Interviewer: How does a binder grip a surface of aromatic and aliphatic side chains while also satisfying the exposed backbone beside them? That is the problem at this site on a protein acetyllysine N-acetyltransferase from Alicyclobacillus.

The target sequence: MDDVVAGVPLRRLFQPTLWREQPLEAFEAFRIIAREWQRKRPNRAHLALAHADVPVVTQNIDGLHRAAGSKRVIELHGNLRELRCDACGGIFQSALAWKEALPKCPTCGDVLRPGFVLEGEEVRHIARALDWVTEARGLLIVGTELQMTPVRELYEVARRRNVPIAWVGDHAEDWVPYLLGGASGSDSLFCPGEV

The starting nanobody: QVQLQESGGGLVQPGGSLRLSCIASGRTDNIFVVGWFRQVPGKERTFVSGIFLDSGNTYYVNSVKGRFTISRDRAKNTVYLQMNSLKPEDTAVYYCAAIVLYSRPTYWGQGTQVTVSS

This is the structural model for those sequences.
Amino acid sequence: MDDVVAGVPLRRLFQPTLWREQPLEAFEAFRIIAREWQRKRPNRAHLALAHADVPVVTQNIDGLHRAAGSKRVIELHGNLRELRCDACGGIFQSALAWKEALPKCPTCGDVLRPGFVLEGEEVRHIARALDWVTEARGLLIVGTELQMTPVRELYEVARRRNVPIAWVGDHAEDWVPYLLGGASGSDSLFCPGEV
Amino acid sequence: QVQLQESGGGLVQPGGSLRLSCIASGRTDNIFVVGWFRQVPGKERTFVSGIFLDSGNTYYVNSVKGRFTISRDRAKNTVYLQMNSLKPEDTAVYYCAAIVLYSRPTYWGQGTQVTVSS
């Protein structure tokens, strides 16, 4: 992500220092990105995964798997639809960011932060994601990203269990619908960051 | 590593037939699915047909159903695309592609030209 939004390089939006040191600028950039997110639509791979009722573990924060109708989605890096309060643990809708330049926690008054995972923070729901992979009869990895724990750990668990693992890098909108239609009863898939 | 090589393209009149071959070499034992894509200049590659090597299950896009048949010869590590009743709109560069279990990238051949012209 090399774009600049509201005077902030897009990559900085994932850095805790931006939110701590320049929260007004961070929220201005956040509002622009969140509105763009509301215009995005699921692609053919999102829809195929939802129609097949495949469990999805994703690093994407755009919410498109849920928008496509996927019922079992783990968002390892959180999402753009939520804000969080680090002081009290409250979770709120991002709509609060439309009303105020610097959104405050309705419960305790502290400044809110984005609902997505920032650099250096732990991913979310990893134990549940590991449970899903442990029960999987096959793993479909969509995208190019396996460089970070815990995504690599999910792959390693599947590898140790000798489940079939297929990796789709490009053309996921073409491959995924057909792979799901032809797989021999496989009911578990993984979408690590691109679809 | 898997290398894919297409062959069998050429010039044919409408209504004619061609048979494309995709020969796989290298570490071929984990090839899961082989697909054919085609590309018209200036456009993205689009899926045509695919086959799962173990089960033999096949898939076709609607525009080629009934005209194209995908098949495999496992002893020769070769996948074929039999193209019958060819139309001018089938003119494209045809690529084979493979998804290999436990391997990161999708593997692509270099393509073979199919031209359907009267």
């Amino acid at each position: 992500m090399d774009d600049v939004v509201a005077g902030v390089p897009l990559r900085r939006l994932f850095q805790p220092t931006l939110w701590r040191e320049q929260p007004l600028e961070a929220f201005e950039a956040f509002r622009i990105i969140a509105r763009e997110w509301q215009r995005k639509r699921p692609n053919r791979a999102h829809l195929a995964l939802a129609h097949a009722d495949v469990p999805v573990v994703t690093q994407n924060i755009d919410g498109l798997h849920r928008a496509a109708g996927s019922k079992r989605v783990i968002e390892l890096h959180g999402n753009l639809r939520e804000l969080r309060c680090d002081a009290c643990g409250g979770i709120f809708q991002s709509a609060l960011a439309w009303k105020e330049a610097l959104p405050k926690c309705p419960t305790c008054g502290d400044v809110l932060r984005p609902g997505f995972v920032l650099e250096g923070e732990e991913v979310r729901h990893i134990a549940r994601a590991l449970d899903w992979v442990t029960e999987a009869r096959g793993l479909l990895i969509v995208g190019t990203e396996l460089q970070m724990t815990p995504v690599r750990e999910l792959y390693e668990v599947a590898r140790r269990r000798n489940v079939p693992i297929a990796w789709v890098g490009d053309h996921a909108e073409d491959w995924v619908p057909y792979l799901l239609g032809g797989a021999s009863g496989s009911d578990s898939l993984f979408c690590p960051g691109e679809v | 590593q898997v290398q894919l090589q297409e062959s069998g393209g050429g010039l044919v009149q409408p209504g004619g037939s061609l048979r494309l071959s995709c020969i796989a070499s290298g570490r071929t034992d984990n090839i899961f699915v082989v697909g054919w894509f085609r590309q018209v200049p200036g456009k993205e590659r689009t899926f045509v047909s695919g086959i799962f090597l173990d089960s033999g299950n096949t898939y076709y896009v609607n525009s080629v159903k009934g005209r194209f048949t995908i098949s495999r010869d496992r002893a020769k590590n070769t996948v074929y695309l039999q193209m019958n009743s060819l139309k001018p709109e089938d003119t494209a560069v045809y690529y084979c592609a493979a998804i290999v279990l436990y391997s990161r990238p999708t593997y692509w051949g270099q393509g073979t030209q199919v031209t359907v012209s009267s």

Designer: All the structures and binding effects we discuss come from a predictive model, not from experiments. Numbering is sequential along each chain, so residues numbered above 118 are always the target's. Initially, the binder's CDR3 loop lies along the target strand around Ile165, while residues from all three loops and the framework meet a helix bearing Trp175, Tyr178 and Leu179. Each step is compared with the parent sequence, the best design so far.

Interviewer: What does N30E+F32L+R104E do?

Designer: Predicted binding is about the same, so the parent stays. Position 30 in CDR1 has no stable contact either way. Nearby, Phe32 rests on target Ala166, which leucine only grazes, and in CDR3 glutamate gives up most of Arg104's contact with Trp167. The binder's Gly50 gains a backbone hydrogen bond to Tyr178, perhaps compensating.

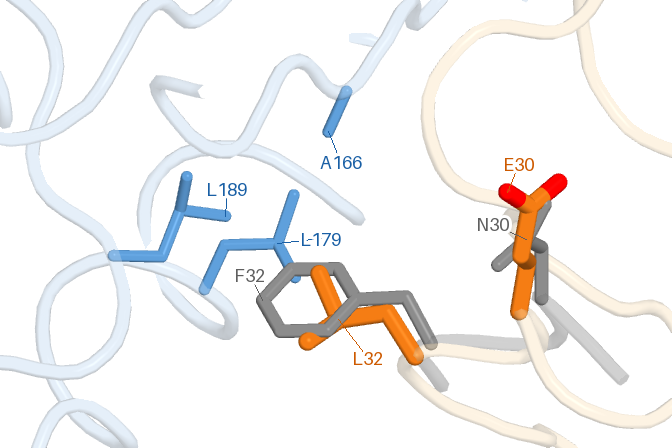
F32L+N30E near target Ala166 and Leu179, with old side chains gray, new ones orange and target residues blue. These views use one predicted model apiece and draw its polar contacts as dashes; the text follows the consensus of the predictions, so the two can differ.

Interviewer: And D29F+V33A+F52R?

Designer: That variant is predicted to bind more tightly and becomes the parent sequence. In CDR2, Phe52 lay against target Leu179 and Gly182; arginine keeps the Leu179 contact and hydrogen-bonds to its backbone. In CDR1, alanine only brushes Trp175 and Leu179, where valine packed, and position 29 stays uninvolved. The new bond may help, but the substitutions share the credit.

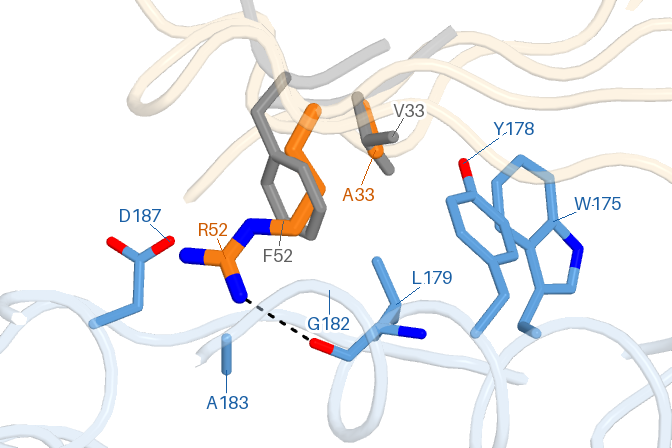
F52R+V33A beside target Trp175, Tyr178, Leu179 and Gly182.

Interviewer: What about A33R+Y102S?

Designer: It is far less likely to bind, by the model, which finds no reliable placement for it. In the parent, Tyr102 of CDR3 lies against target Arg159 and Val163 through Ile165, hydrogen-bonding to their stretch of backbone. Serine removes that ring, while arginine brings bulk and charge close to the hydrophobic helix face. Either could be responsible, and neither is kept.

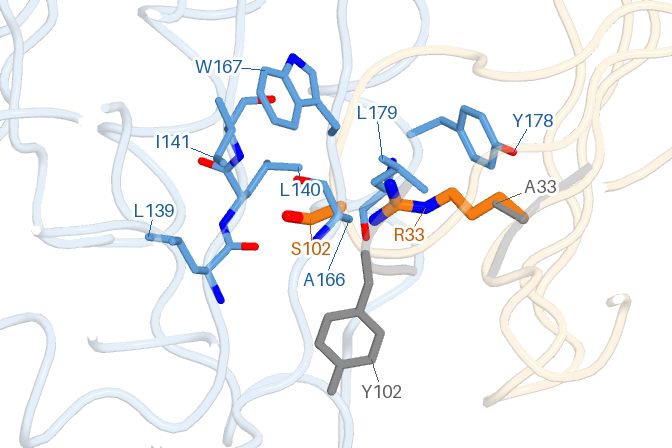
A33R+Y102S laid onto the parent's pose, with target Ala166, Trp167, Tyr178 and Leu179.

Interviewer: How does I99M fare, in CDR3?

Designer: It is predicted to weaken binding and is dropped. Isoleucine touches target Trp175, and methionine reaches Val168 and Leu179 too. The added contacts don't explain the loss, though ordering a flexible side chain may carry a cost.

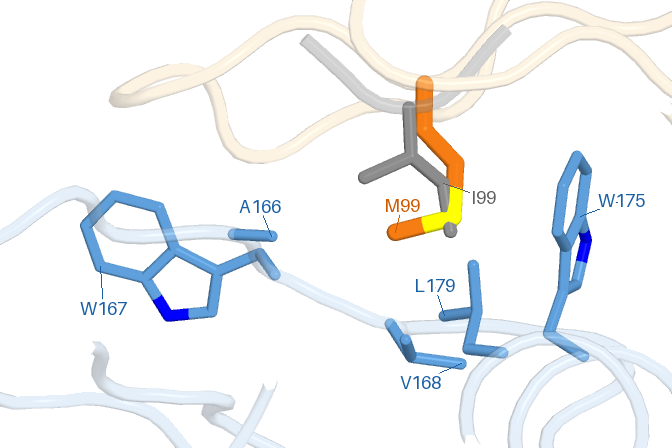
I99M among target Val168, Trp175 and Leu179.

Interviewer: And L101P, in the same loop?

Designer: The model predicts much weaker binding, so leucine stays. It covers target Pro164 and Ala166, whereas proline merely skims Ile165, and the neighbouring binder Tyr102 loses its contact with Pro164. Proline's constrained backbone may distort the loop where it follows the target strand.

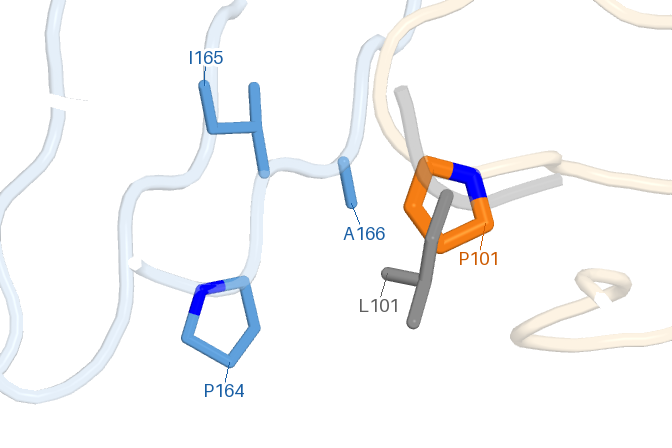
L101P opposite target Pro164, Ile165 and Ala166.

Interviewer: What happens with G50E in CDR2?

Designer: Binding becomes far less likely, by the model, and the parent stands. Gly50 sits just within reach of target Tyr178. The variant has no dependable pose, so I can only infer that a carboxylate is unwelcome there.

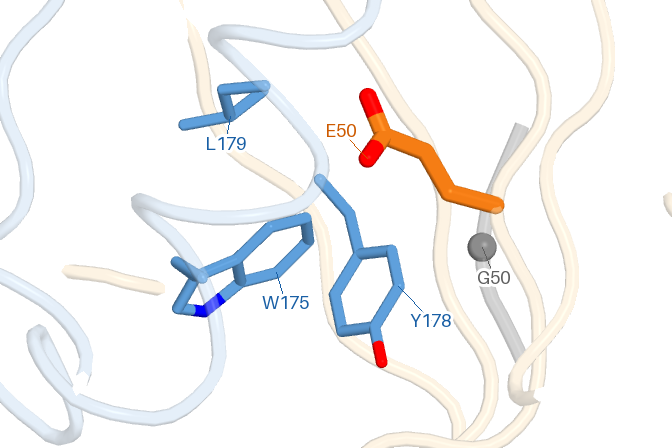
G50E with target Trp175, Tyr178 and Leu179.

Interviewer: What does I99Y give?

Designer: A design much less likely to bind in the prediction, so it is discarded. The model cannot settle on a complex. The space where isoleucine meets target Trp175 may not accommodate a large, rigid ring.

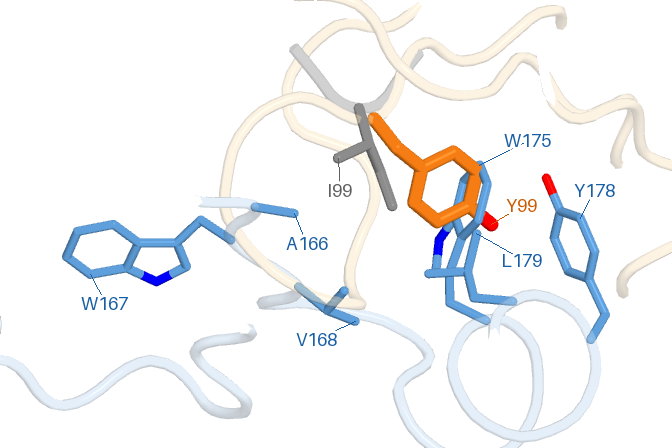
I99Y laid onto the parent's pose, near target Val168, Trp175 and Leu179.

Interviewer: How about R52L+Y59E+I99L?

Designer: Predicted binding hardly changes, and the parent is retained. Leu52 trades arginine's hold on target Leu179 for contact with Tyr178. Glu59 in CDR2 touches Tyr178 as tyrosine did, while Leu99 adds Leu179 to its Trp175 contact. The binder's Leu101 also leaves Ala166. Gains and losses may be cancelling.

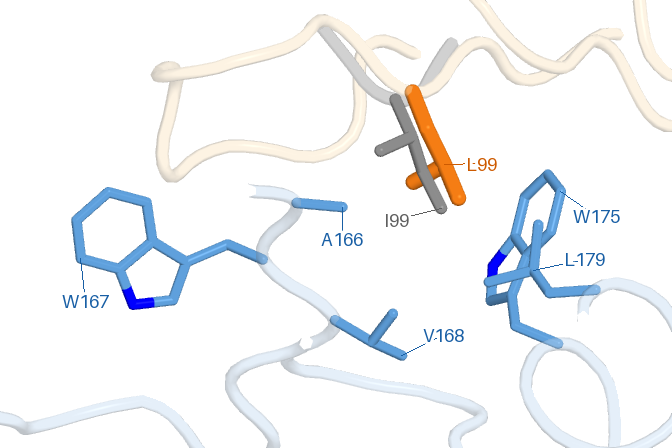
I99L beside target Val168, Trp175 and Leu179.

Interviewer: And G50D?

Designer: It is predicted to bind much more weakly, so glycine remains. Aspartate comes near target Trp175 and Leu179 as well as Tyr178, but packs firmly against none. As with glutamate, the likely cost is stripping water from a charge without giving it a partner.

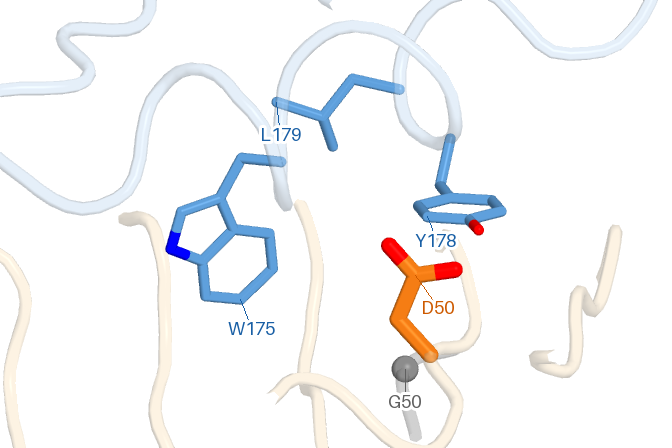
G50D facing target Trp175, Tyr178 and Leu179.

Interviewer: What comes of R52H+Y102F?

Designer: The pair is predicted to weaken binding and is not kept. His52 touches target Leu179 and Gly182 but lacks arginine's hydrogen bond. Phe102 preserves the backbone pairing with Ile165, yet loses the Arg159 contact and the bond to Val163's backbone. Both substitutions remove polar links, so the blame cannot be assigned to one.

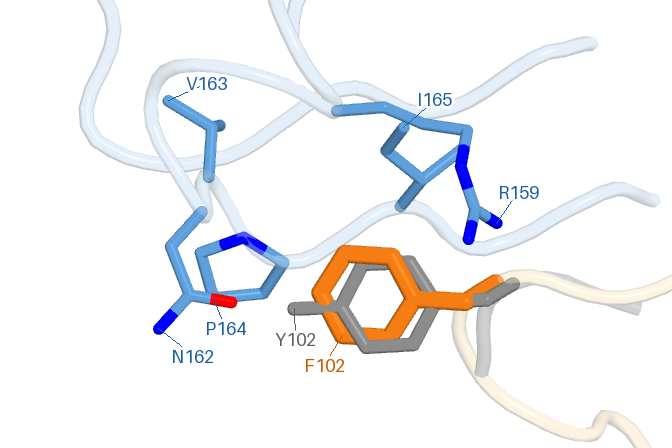
Y102F against target Arg159, Val163, Pro164 and Ile165.

Interviewer: And the step with I99L+P105R?

Designer: Tighter binding is predicted, making this the parent sequence. Leucine spans target Trp175 and Leu179, where isoleucine engaged only the tryptophan, so moving the branch point may improve the fit. Arg105, also in CDR3, has no persistent contact, just as proline had none, but it could act through loop shape or charge.

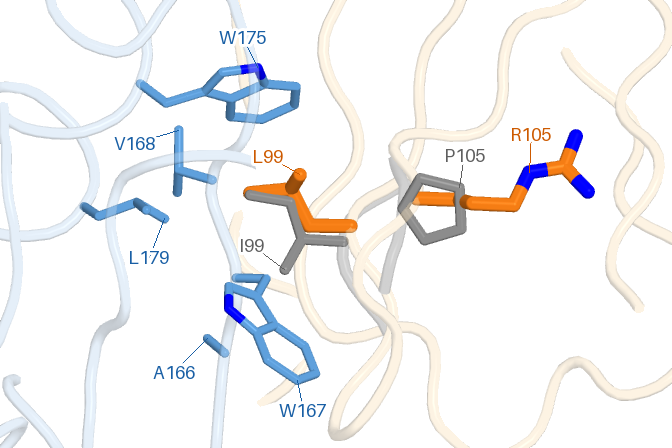
I99L+P105R with target Trp167, Trp175 and Leu179.

Interviewer: What about G50Q+L99V?

Designer: By the model it is about as likely to bind, so the parent holds. Valine loses target Leu179, while glutamine settles against Trp175 and Tyr178. The binder shifts, and its Arg52 gains bonds to the backbones of Tyr178 and Gly181. Position 50 can evidently take a larger neutral residue in this setting, which suggests charge was the acids' problem.

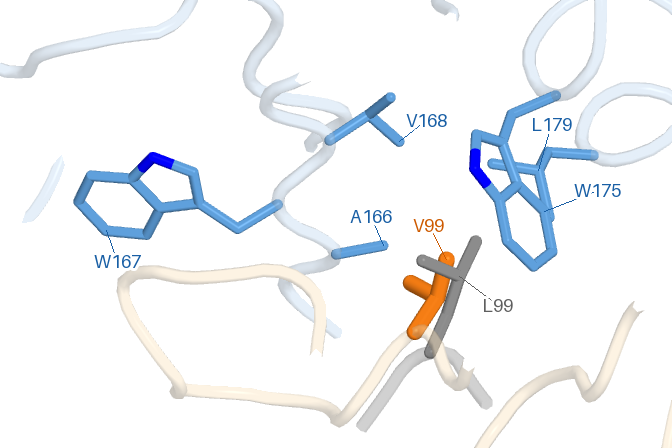
L99V near target Val168, Trp175 and Leu179.

Interviewer: How does A33I+S103I+T106A do?

Designer: It is predicted to weaken binding greatly and is set aside. Ile33 presses on target Trp175 and Leu179, which alanine only brushed. In CDR3, position 103 still grazes Trp167, and Ala106 loses threonine's faint contact with Gly169 and Asp170. The binder's Arg52 and Leu101 stop packing against Leu179 and Ala166, respectively. Bulk at 33 might displace them, though this step doesn't isolate it.

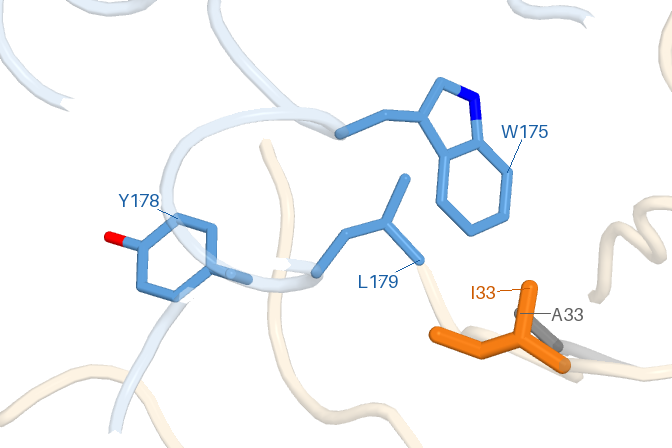
A33I beside target Trp175, Tyr178 and Leu179.

Interviewer: And R52L alone?

Designer: Weaker binding is expected, so arginine stays. Leucine finds target Tyr178 and Gly182 but cannot hydrogen-bond to Leu179's backbone, and binder Leu101 loses Ala166. This supports a role for arginine's long, hydrogen-donating side chain at the helix end.

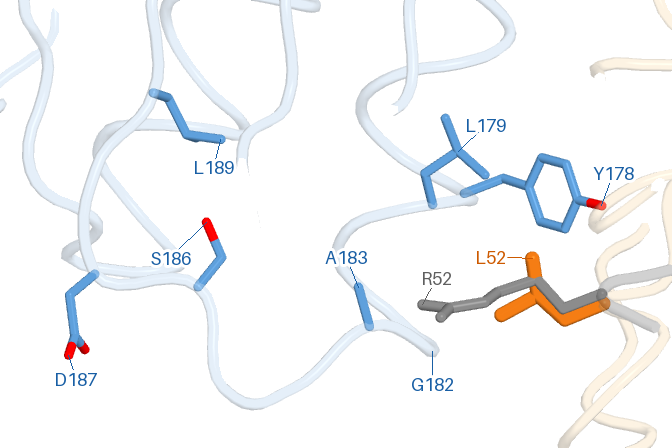
R52L with target Tyr178, Leu179 and Gly182.

Interviewer: What does Y59E do by itself?

Designer: The variant is predicted to bind more weakly and is dropped. Both residues touch target Tyr178, so the contacts offer little explanation. An aromatic ring plausibly suits that partner better than a carboxylate does.

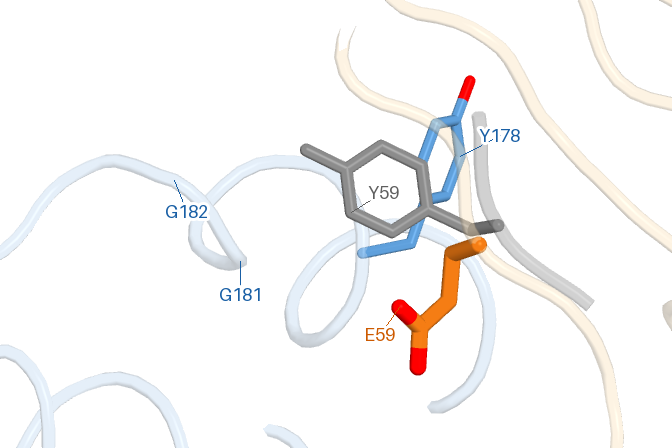
Y59E near target Tyr178, Gly181 and Gly182.

Interviewer: What about V34P in CDR1?

Designer: It is predicted to strengthen binding and is carried forward. Valine made only glancing contact with target Trp175 and Tyr178. Now the backbones of binder Pro34 and Ala33 hydrogen-bond to Tyr178. Tyr59 gains target Pro177 and Leu101 gains Pro164, although framework Trp108 loses His171. Proline may hold the backbone in a shape that receives the tyrosine.

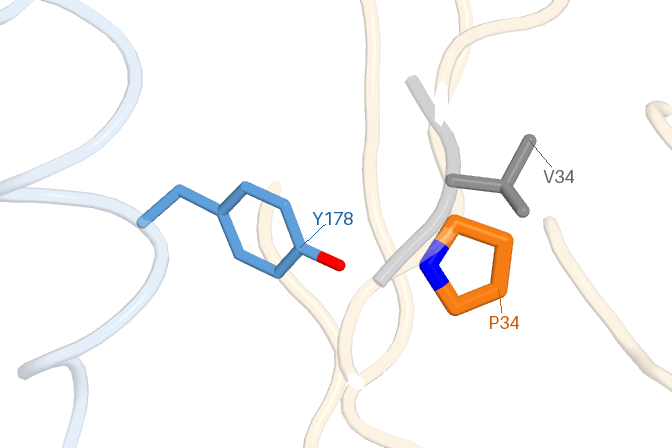
V34P beside target Tyr178.

Interviewer: And P34V+L99I+V100F?

Designer: The model makes it less likely to bind, and the parent stays. The CDR1 backbone bonds to target Tyr178 disappear, and Ile99 gives up Leu179. In CDR3, Phe100 only skims Ile165, as valine did. The reversions plausibly explain the loss, though phenylalanine may contribute.

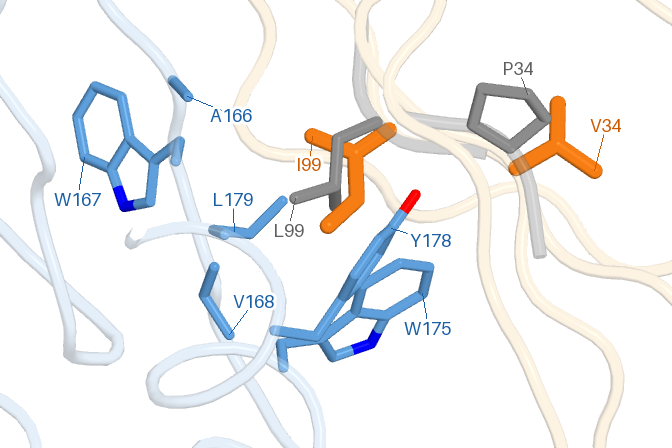
P34V+L99I with target Trp175, Tyr178 and Leu179.

Interviewer: Which design is best overall?

Designer: The one carrying D29F+V33A+V34P+F52R+I99L+P105R. It is predicted to bind much more tightly than the starting nanobody, with a confidently modelled interface.

Its sequence: QVQLQESGGGLVQPGGSLRLSCIASGRTFNIFAPGWFRQVPGKERTFVSGIRLDSGNTYYVNSVKGRFTISRDRAKNTVYLQMNSLKPEDTAVYYCAALVLYSRRTYWGQGTQVTVSS

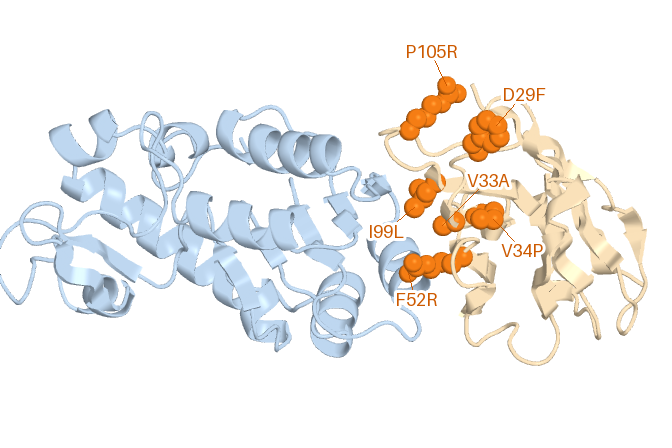
The whole final complex, with the target pale blue, the binder pale orange and side chains that differ from the start as orange spheres.

Interviewer: So what does this target want from a binder?

Designer: The predictions favor fitted hydrophobic packing supported by hydrogen bonds involving backbone. On the target helix, Tyr178 is met by the binder's backbone at Ala33, Pro34 and Ile51, and by the rings of Phe47 and Tyr59. Trp175 rests against binder Phe37, Ala97 and a branched aliphatic residue at 99, with leucine also reaching Leu179. Arginine suits position 52, where it bonds to Leu179's backbone. Along the target strand, Phe32 and Leu101 cover Ala166, while Tyr102 supplies a ring, a hydroxyl and backbone pairing.

The predictions disfavor acids at binder positions 50 and 59, methionine or tyrosine at 99, and proline at 101. Bulk at 33 and replacing Tyr102 also look risky, though those appear only alongside other substitutions. Extra contact alone does not ensure tighter predicted binding here.